Biochemist: The target is the transcription antitermination protein NusB from Gemmatimonadota, and its partner is a 64-residue minibinder.

Target sequence: MLRPESKTRARALQLLCAWELQDRAPLADVASRTVRLCRRGGPQMLEHAEGLAGAVVQDVGALDGLAADASENWRLDRLGVVERNILRIAIRELTDETVMPDPTKSAKVIIDEAVQLAHWFGPVKSPGFVNGVLDRVARSLGRL

Starting binder: MNEDYENVSDEEVEELLKFLREEGPEEFQKLKEEFIEEHPELKAQIIVIFTSVYAVANGNPNIL

Modelled complex:
């Protein structure tokens, strides 16, 4: 999927994974060190990606809490770094409609985009898992 | 020793794709960890490069 918003989400995911794997080093440093690794975006996409990732970082505990509440008997620390951050991005979008530039953010679109990230970046079973958790989160929030 | 991970070439991407396709995701993860061990100051760049190549292999050719 090549929509500008899909690229924004993908880069935000990469920034969050790098951020988390560096013991939560400052996100701005992660973004600045990787800014030139972008052949197909532009400054605006990178700026939006850092904004989205930053919005996740601000409230990561709350976002993880929503994921945990929606999933019986699983632990966030047992998920891979990719799946964990896909959930965080999607839950951030479900809870704050202002974090992406395009206002057309129905819950189904947000979930579909998260599932697509899981297809691109995650293990084979990630898309189904991500879909199930986010369906439950969206219902708990009254978004579905 | 002169690896500029701030700008990755098409040849480098193709080599990593070939490795991933031939050796599989477990060996690809090990290769990433070896690059990070050799160049810990470039950890963020290496993570972005490797996740980008992984996404390309799974059908997102425009990630980089």
């Amino acid at each position: 999927m090549l929509r500008p918003e899909s690229k924004t989400r993908a880069r935000a995911l990469q920034l969050l994974c790098a951020w988390e794997l560096q013991d939560r080093a400052p996100l701005a440093d992660v973004a600045s060190r990787t800014v030139r690794l972008c052949r197909r975006g532009g400054p605006q996409m990178l700026e939006h990606a850092e904004g989205l990732a930053g919005a996740v970082v601000q409230d990561v505990g709350a976002l993880d809490g929503l994921a945990a509440d929606a999933s019986e008997n699983w632990r966030l620390d047992r998920l891979g770094v990719v799946e964990r951050n896909i959930l965080r991005i999607a839950i951030r979008e479900l809870t704050d409609e202002t974090v992406m530039p395009d206002p057309t953010k129905s819950a189904k679109v947000i979930i579909d985009e998260a599932v697509q990230l899981a297809h691109w970046f995650g293990p084979v079973k990630s898309p189904g898992f991500v879909n199930g958790v986010l369906d439950r989160v969206a219902r708990s929030l009254g978004r579905l | 020793m002169n690896e500029d991970y701030e700008n990755v070439s098409d040849e480098e991407v193709e080599e990593l794709l070939k490795f991933l396709r031939e050796e599989g995701p477990e060996e690809f993860q090990k290769l990433k960890e070896e690059f990070i061990e050799e160049h810990p100051e470039l950890k963020a760049q290496i993570i972005v490069i490797f996740t980008s190549v992984y996404a390309v292999a799974n059908g997102n050719p425009n990630i980089l």

Where do they meet?

Structural biologist: The site spans the target's helical residues Q14, A18, L21, W120 and F121 and its loop from R36 to R40. The binder presents its third helix, with further contacts near both ends of its chain. All structures here, and all verdicts on binding, are computed rather than measured.

Biochemist: Each trial builds on the best design so far and is compared with it. Is D10G/L64V likely to hurt the interaction?

Structural biologist: Yes, it is predicted to hurt badly. In the starting binder, D10 forms a salt bridge with target R39, while L64 rests against target L37 and makes a backbone hydrogen bond with target R40. Glycine removes the charge and valine shortens the hydrophobic reach, so either could loosen the hold on that loop. The variant has no reliable pose to check this against.

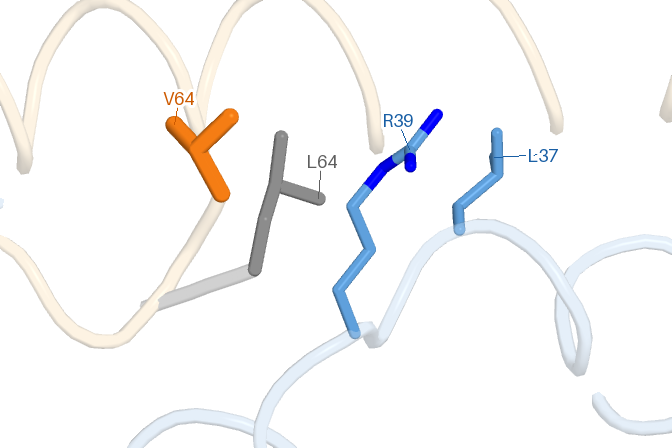
L64V is shown near target L37 and R39, with the old side chain gray, the new one orange and target residues blue. Each close-up shows one of several predicted models, with close polar atoms joined by dashes; some don't hold up in repeat predictions, and the text doesn't count them.

Biochemist: Suppose I47V/N60M is introduced. What happens to binding?

Structural biologist: It is expected to improve, and both changes carry forward. On the third helix, the smaller V47 contacts target C17 and A18 instead of A18 and L21. In the binder's tail, M60 reaches target F121 as well as W120, and flexible, nonpolar methionine plausibly suits those rings. Binder D10 gains a salt bridge to target R40, binder P61 meets target L2, and binder I63 shifts from target F121 to K7. Neither change can take sole credit.

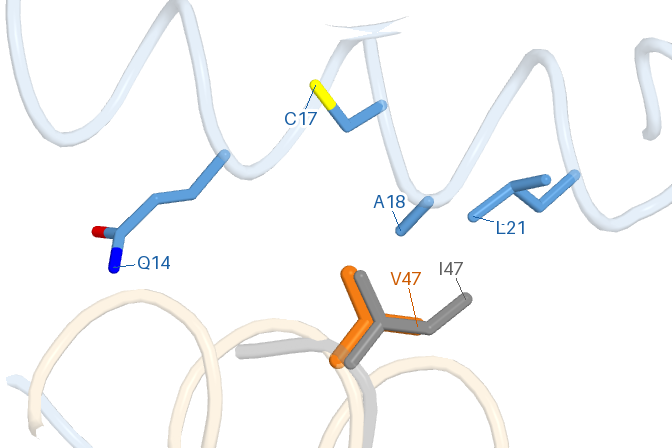
I47V is shown with target Q14, C17, A18 and L21.

Biochemist: Tell me whether P61V/I63Y affects binding.

Structural biologist: It seems to: predicted binding weakens sharply. These tail positions previously touch target L2 and K7, respectively, and the variant cannot be placed with confidence. Losing proline's rigidity may unsettle the tail, or tyrosine may be too bulky.

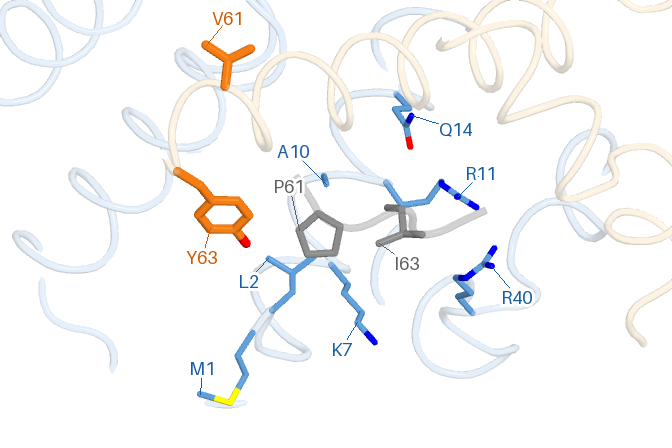
P61V/I63Y is overlaid on the earlier pose, near target L2, K7, A10 and R11.

Biochemist: What does Q45M/V48T do?

Structural biologist: It greatly weakens modelled binding. On the third helix, Q45 hydrogen-bonds to the backbone of target R33 and lies against R33 and L37, whereas methionine keeps only the L37 contact. Binder T48 retains the backbone hydrogen bond to target Q14 and contacts with T34 and L37, but loses the packing against Q14. The cost may come from the missing hydrogen bond, from a hydroxyl in a largely nonpolar spot, or both.

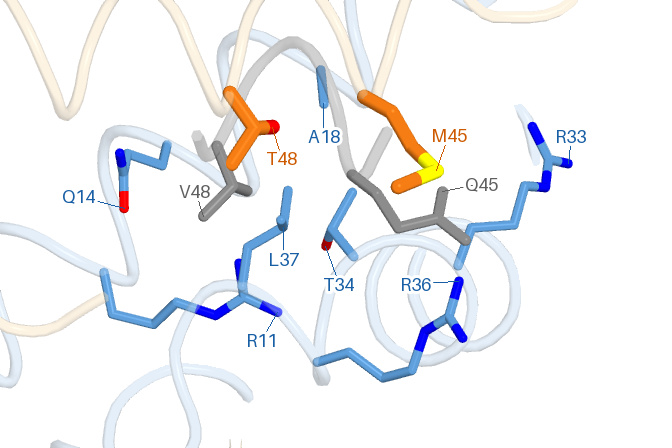
Q45M/V48T is shown with target Q14, R33, T34 and L37.

Biochemist: Describe the change in predicted affinity from I36M/V56M.

Structural biologist: Predicted affinity rises, making this the best design so far, with I47V/N60M retained. Binder positions 36 and 56, on the second and third helices, have no consistent target contact before or after. Binder K43 even loses its contacts with target L21, and binder I63 leaves target K7. The contacts don't explain the gain, though altered packing within the binder might.

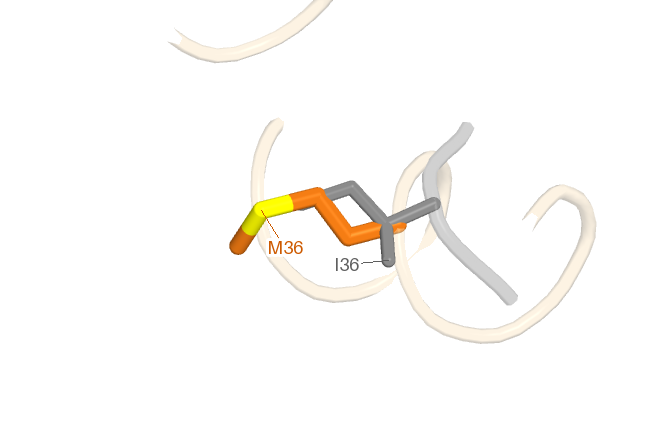
I36M is shown, with no target residue close enough to draw.

Biochemist: Is M60F/P61V likely to hurt the interaction?

Structural biologist: Yes, the prediction is far worse, with no dependable pose. Beforehand, binder M60 nestles against target L2, W120 and F121, and binder P61 also touches L2. This second poor result with P61V suggests that proline shapes the tail, although it is never changed alone.

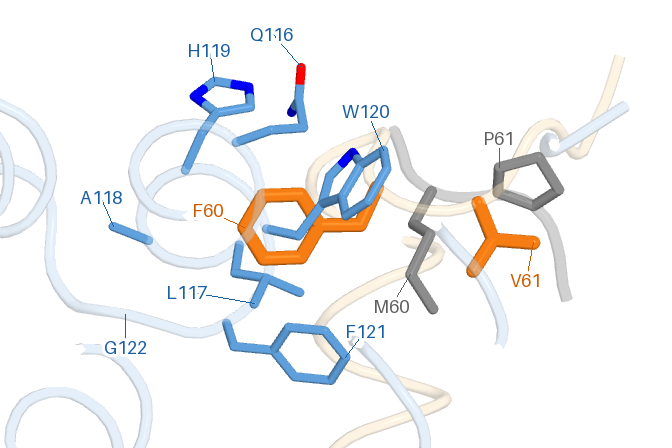
M60F/P61V is overlaid on the earlier pose, near target H119, W120 and F121.

Biochemist: Suppose the binder carries E6W/N7F. What happens?

Structural biologist: Little change is predicted. In the binder's opening loop, E6 gives up a salt bridge with target R36, and the tryptophan only grazes R36 and L37. Position 7 stays marginal, and binder V8 loses its backbone hydrogen bond to target R39. These polar contacts appear dispensable here, and the rings find little to grip.

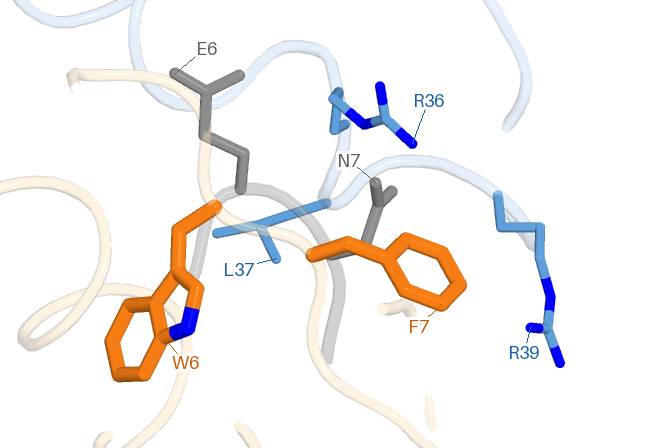
E6W/N7F is shown with target R36, L37 and R39.

Biochemist: Tell me whether V8G/M60F affects binding.

Structural biologist: It doesn't appear to in the predictions, so neither change is kept. Binder G8 loses contact with target L37 but keeps the backbone bond to R39. Binder F60 adds target K7 and A10 to methionine's partners, while binder Q45 and I63 lose hydrogen bonds. Gains and losses may cancel. Since phenylalanine is tolerated here, P61V becomes the likelier cause of the drop with M60F/P61V.

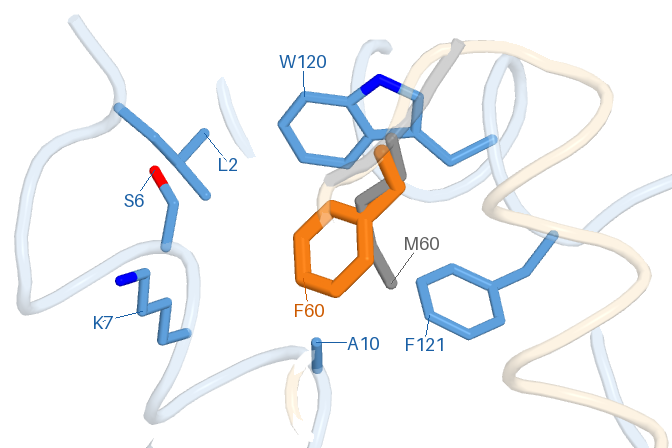
M60F is shown with target L2, K7, A10, W120 and F121.

Biochemist: What does N7W/K43N do to binding?

Structural biologist: Nothing notable; computed binding holds steady. Binder W7 settles against target R36, which asparagine only brushes, while binder V8 loses contact with target L37. On the third helix, N43 touches target Q22 as lysine does, suggesting that the positive charge is unnecessary.

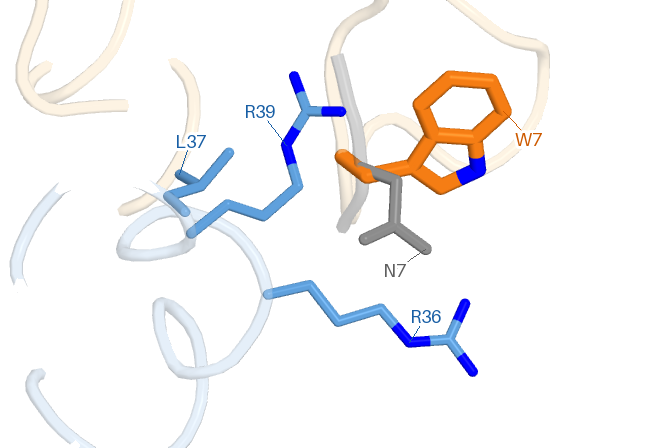
N7W is shown with target R36, L37 and R39.

Biochemist: Describe how predicted affinity responds to Q45D/T51V.

Structural biologist: Predicted affinity falls. Binder D45 trades the contacts with target R33 for a salt bridge to R36. On the same helix, V51 still meets target F121 and lies against Q14, but lacks threonine's hydroxyl to hydrogen-bond with it. Binder V48 loses its backbone bond to Q14 too. The new charge pair apparently cannot make up for the lost hydrogen bonds.

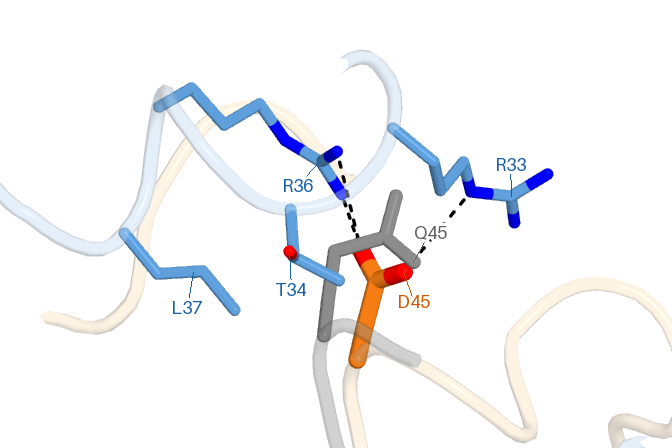
Q45D is shown with target R33, T34, R36 and L37.

Biochemist: Is V8I/E41D likely to hurt the interaction?

Structural biologist: No, it is expected to stay about the same. Binder I8 only skims target L37 and loses valine's backbone bond to R39, again suggesting that these contacts can be spared. Binder position 41, in the loop before the third helix, remains acidic and hardly reaches target R33.

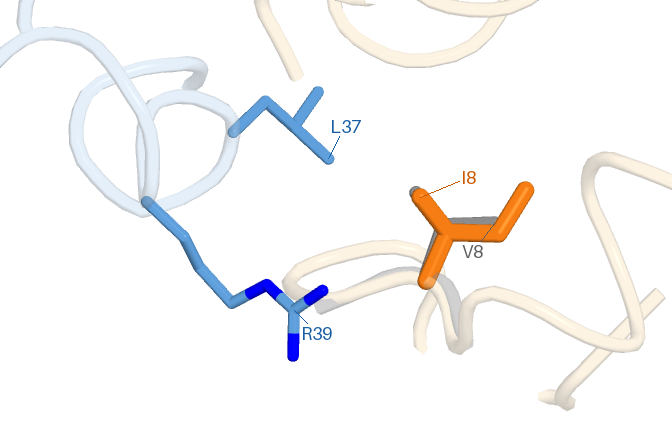
V8I is shown with target L37 and R39.

Biochemist: Suppose A44M/A55M is introduced. What follows?

Structural biologist: Predicted binding weakens greatly, and no trustworthy pose emerges. Both alanines sit on the binder's third helix, A44 lightly touching target A18, Q22, V30 and T34, and A55 lying against target W120 and F121. Their small size probably lets the helix approach closely, and methionine at either position could wedge it away.

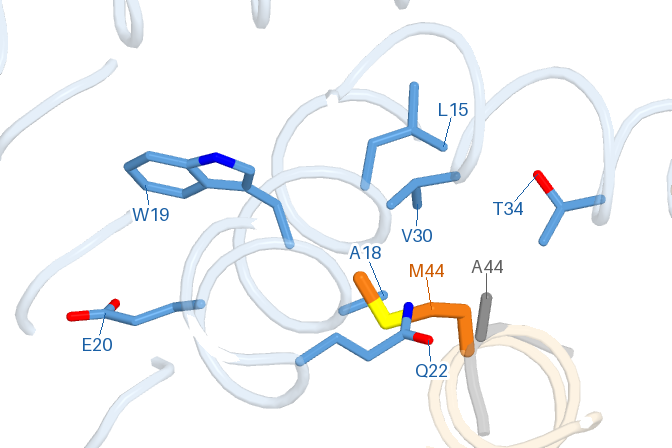
A44M is overlaid on the earlier pose, near target A18, Q22, V30 and T34.

Biochemist: Tell me whether L42P/A55I affects binding.

Structural biologist: It seems to: modelled binding is much weaker, and the binder's placement is uncertain. Branched isoleucine may crowd target W120 and F121 where alanine fits. Binder L42 has no lasting target contact, but proline there could distort the loop leading into the third helix.

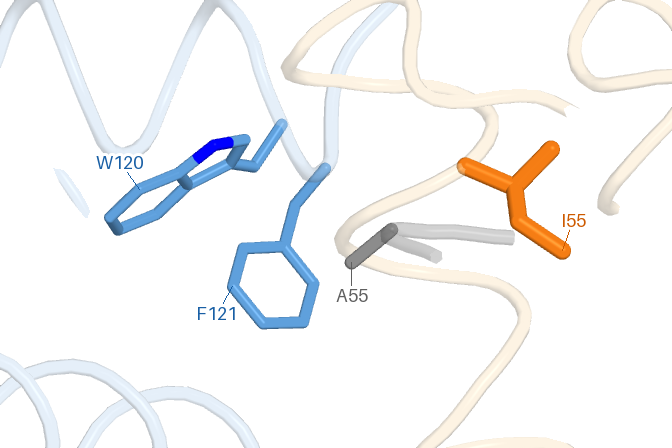
A55I is overlaid on the earlier pose, beside target W120 and F121.

Biochemist: What does L42D/K43L do?

Structural biologist: Predicted binding holds steady. Binder position 42 still has no regular partner on the target, and L43 keeps lysine's contact with target Q22. That contact seems undemanding, since lysine, asparagine and leucine all supply it.

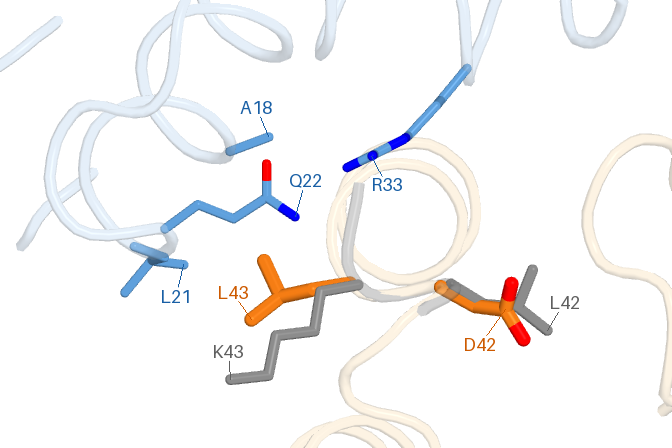
L42D/K43L is shown with target A18, L21, Q22 and R33.

Biochemist: Describe the change in predicted affinity from M60N/I63L.

Structural biologist: Predicted affinity falls. Back as asparagine, binder position 60 keeps target W120 but loses L2 and F121. Binder L63 preserves the backbone bond to target R11 and adds contacts with A10 and F121, while binder V8 and D10 lose links to target R39 and R40, respectively. This fits a preference for a large nonpolar residue at 60, without isolating it.

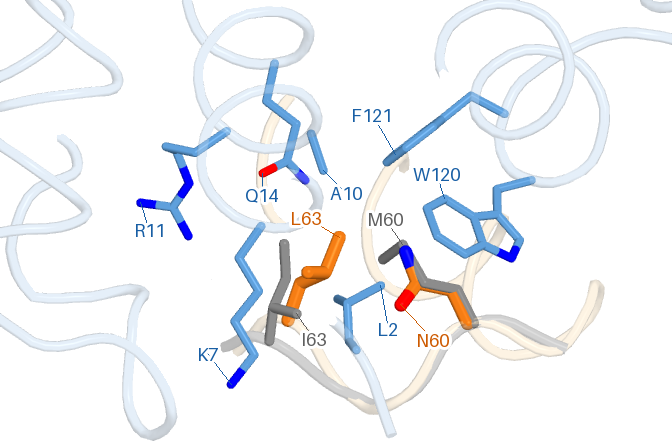
M60N/I63L is shown with target L2, A10, R11, W120 and F121.

Biochemist: Is V8I/S9T likely to hurt the interaction?

Structural biologist: No, the prediction is essentially unchanged. This time binder I8 keeps both the contact with target L37 and the backbone bond to R39. Binder T9, like serine, only brushes R39. Both are conservative changes in an apparently forgiving region.

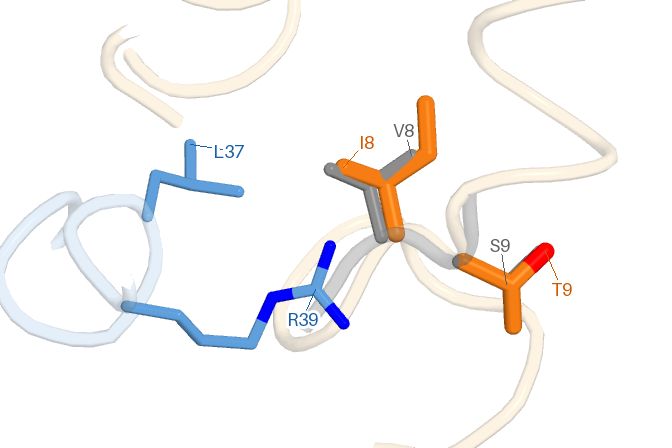
V8I/S9T is shown with target L37 and R39.

Biochemist: Suppose the binder carries A55I/I63S. What happens?

Structural biologist: Binding is predicted to weaken severely, and the binder adopts a different pose. Its I55 leaves target W120 and F121 for A10, R11 and C38, with a backbone bond to K7. Its S63 loses the backbone bond to target R11 and finds no stable partner. Every trial enlarging A55 fares badly, which suggests a tight space, though each includes a second change.

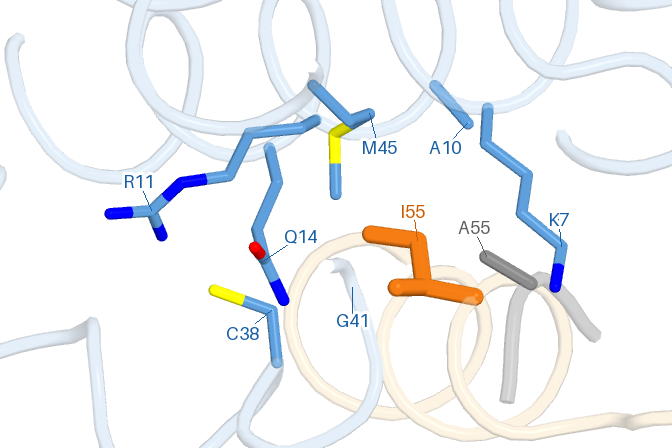
A55I is shown near target K7, A10, R11 and C38, with the old binder overlaid on the new pose.

Biochemist: Tell me whether E41W/Q45V affects binding.

Structural biologist: It seems to: computed binding drops steeply. Binder W41, like glutamate, scarcely meets target R33. Binder V45 keeps target L37 but loses the packing and hydrogen bond with R33, and binder V8 and D10 lose contacts with the target's loop. Methionine, aspartate and valine at 45 all forfeit that hydrogen bond, making it a plausible common cause.

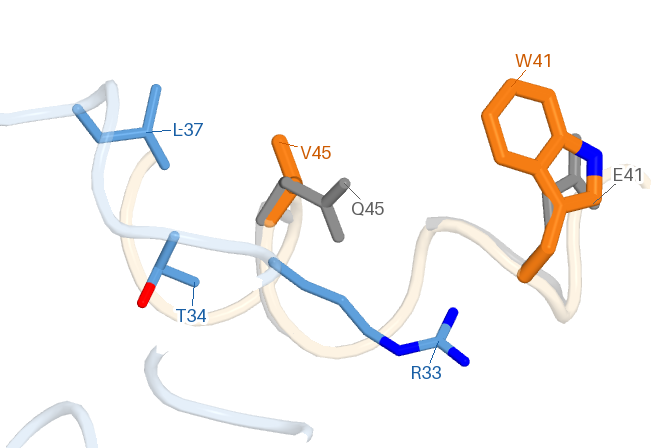
E41W/Q45V is shown with target R33, T34 and L37.

Biochemist: Which design comes out best overall?

Structural biologist: The one carrying I36M/I47V/V56M/N60M. It is predicted to bind far better than the start, with a confidently modelled interface.

Final sequence: MNEDYENVSDEEVEELLKFLREEGPEEFQKLKEEFMEEHPELKAQIVVIFTSVYAMANGMPNIL

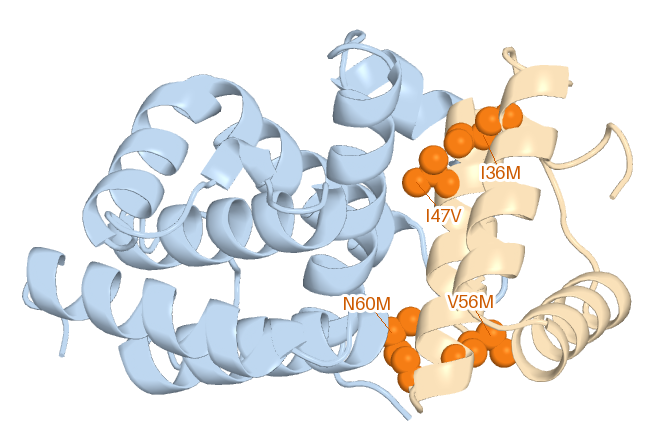
The whole final complex is shown with the target pale blue, the binder pale orange and the I36M/I47V/V56M/N60M side chains as orange spheres.

Biochemist: What does this target want from a binder?

Structural biologist: The predictions favor a closely fitting third helix with well-placed polar groups. Binder Q45 bonds to the backbone of target R33, while binder T51, S52 and the V48 backbone bond to target Q14. Around these sit compact nonpolar residues: binder V47 against target C17 and A18, binder V48 and I49 against target L37, and alanines at 44 and 55.

In the binder's tail, they favor a large hydrophobic residue at 60, methionine or perhaps phenylalanine, covering target W120 and F121, followed by proline. The methionines at 36 and 56 are favored as a pair, for reasons the contacts leave open. Binder D10 and L64 are worth retaining beside the target's arginine-rich loop, whereas binder positions 6 to 9 and 43 accept the substitutions tried.

Because the changes come in pairs, single-position preferences remain inferences. With that limit, the predictions argue against adding bulk at binder positions 44 and 55, removing the hydrogen bonds at 45 and 51, making 48 or 60 polar, or replacing P61.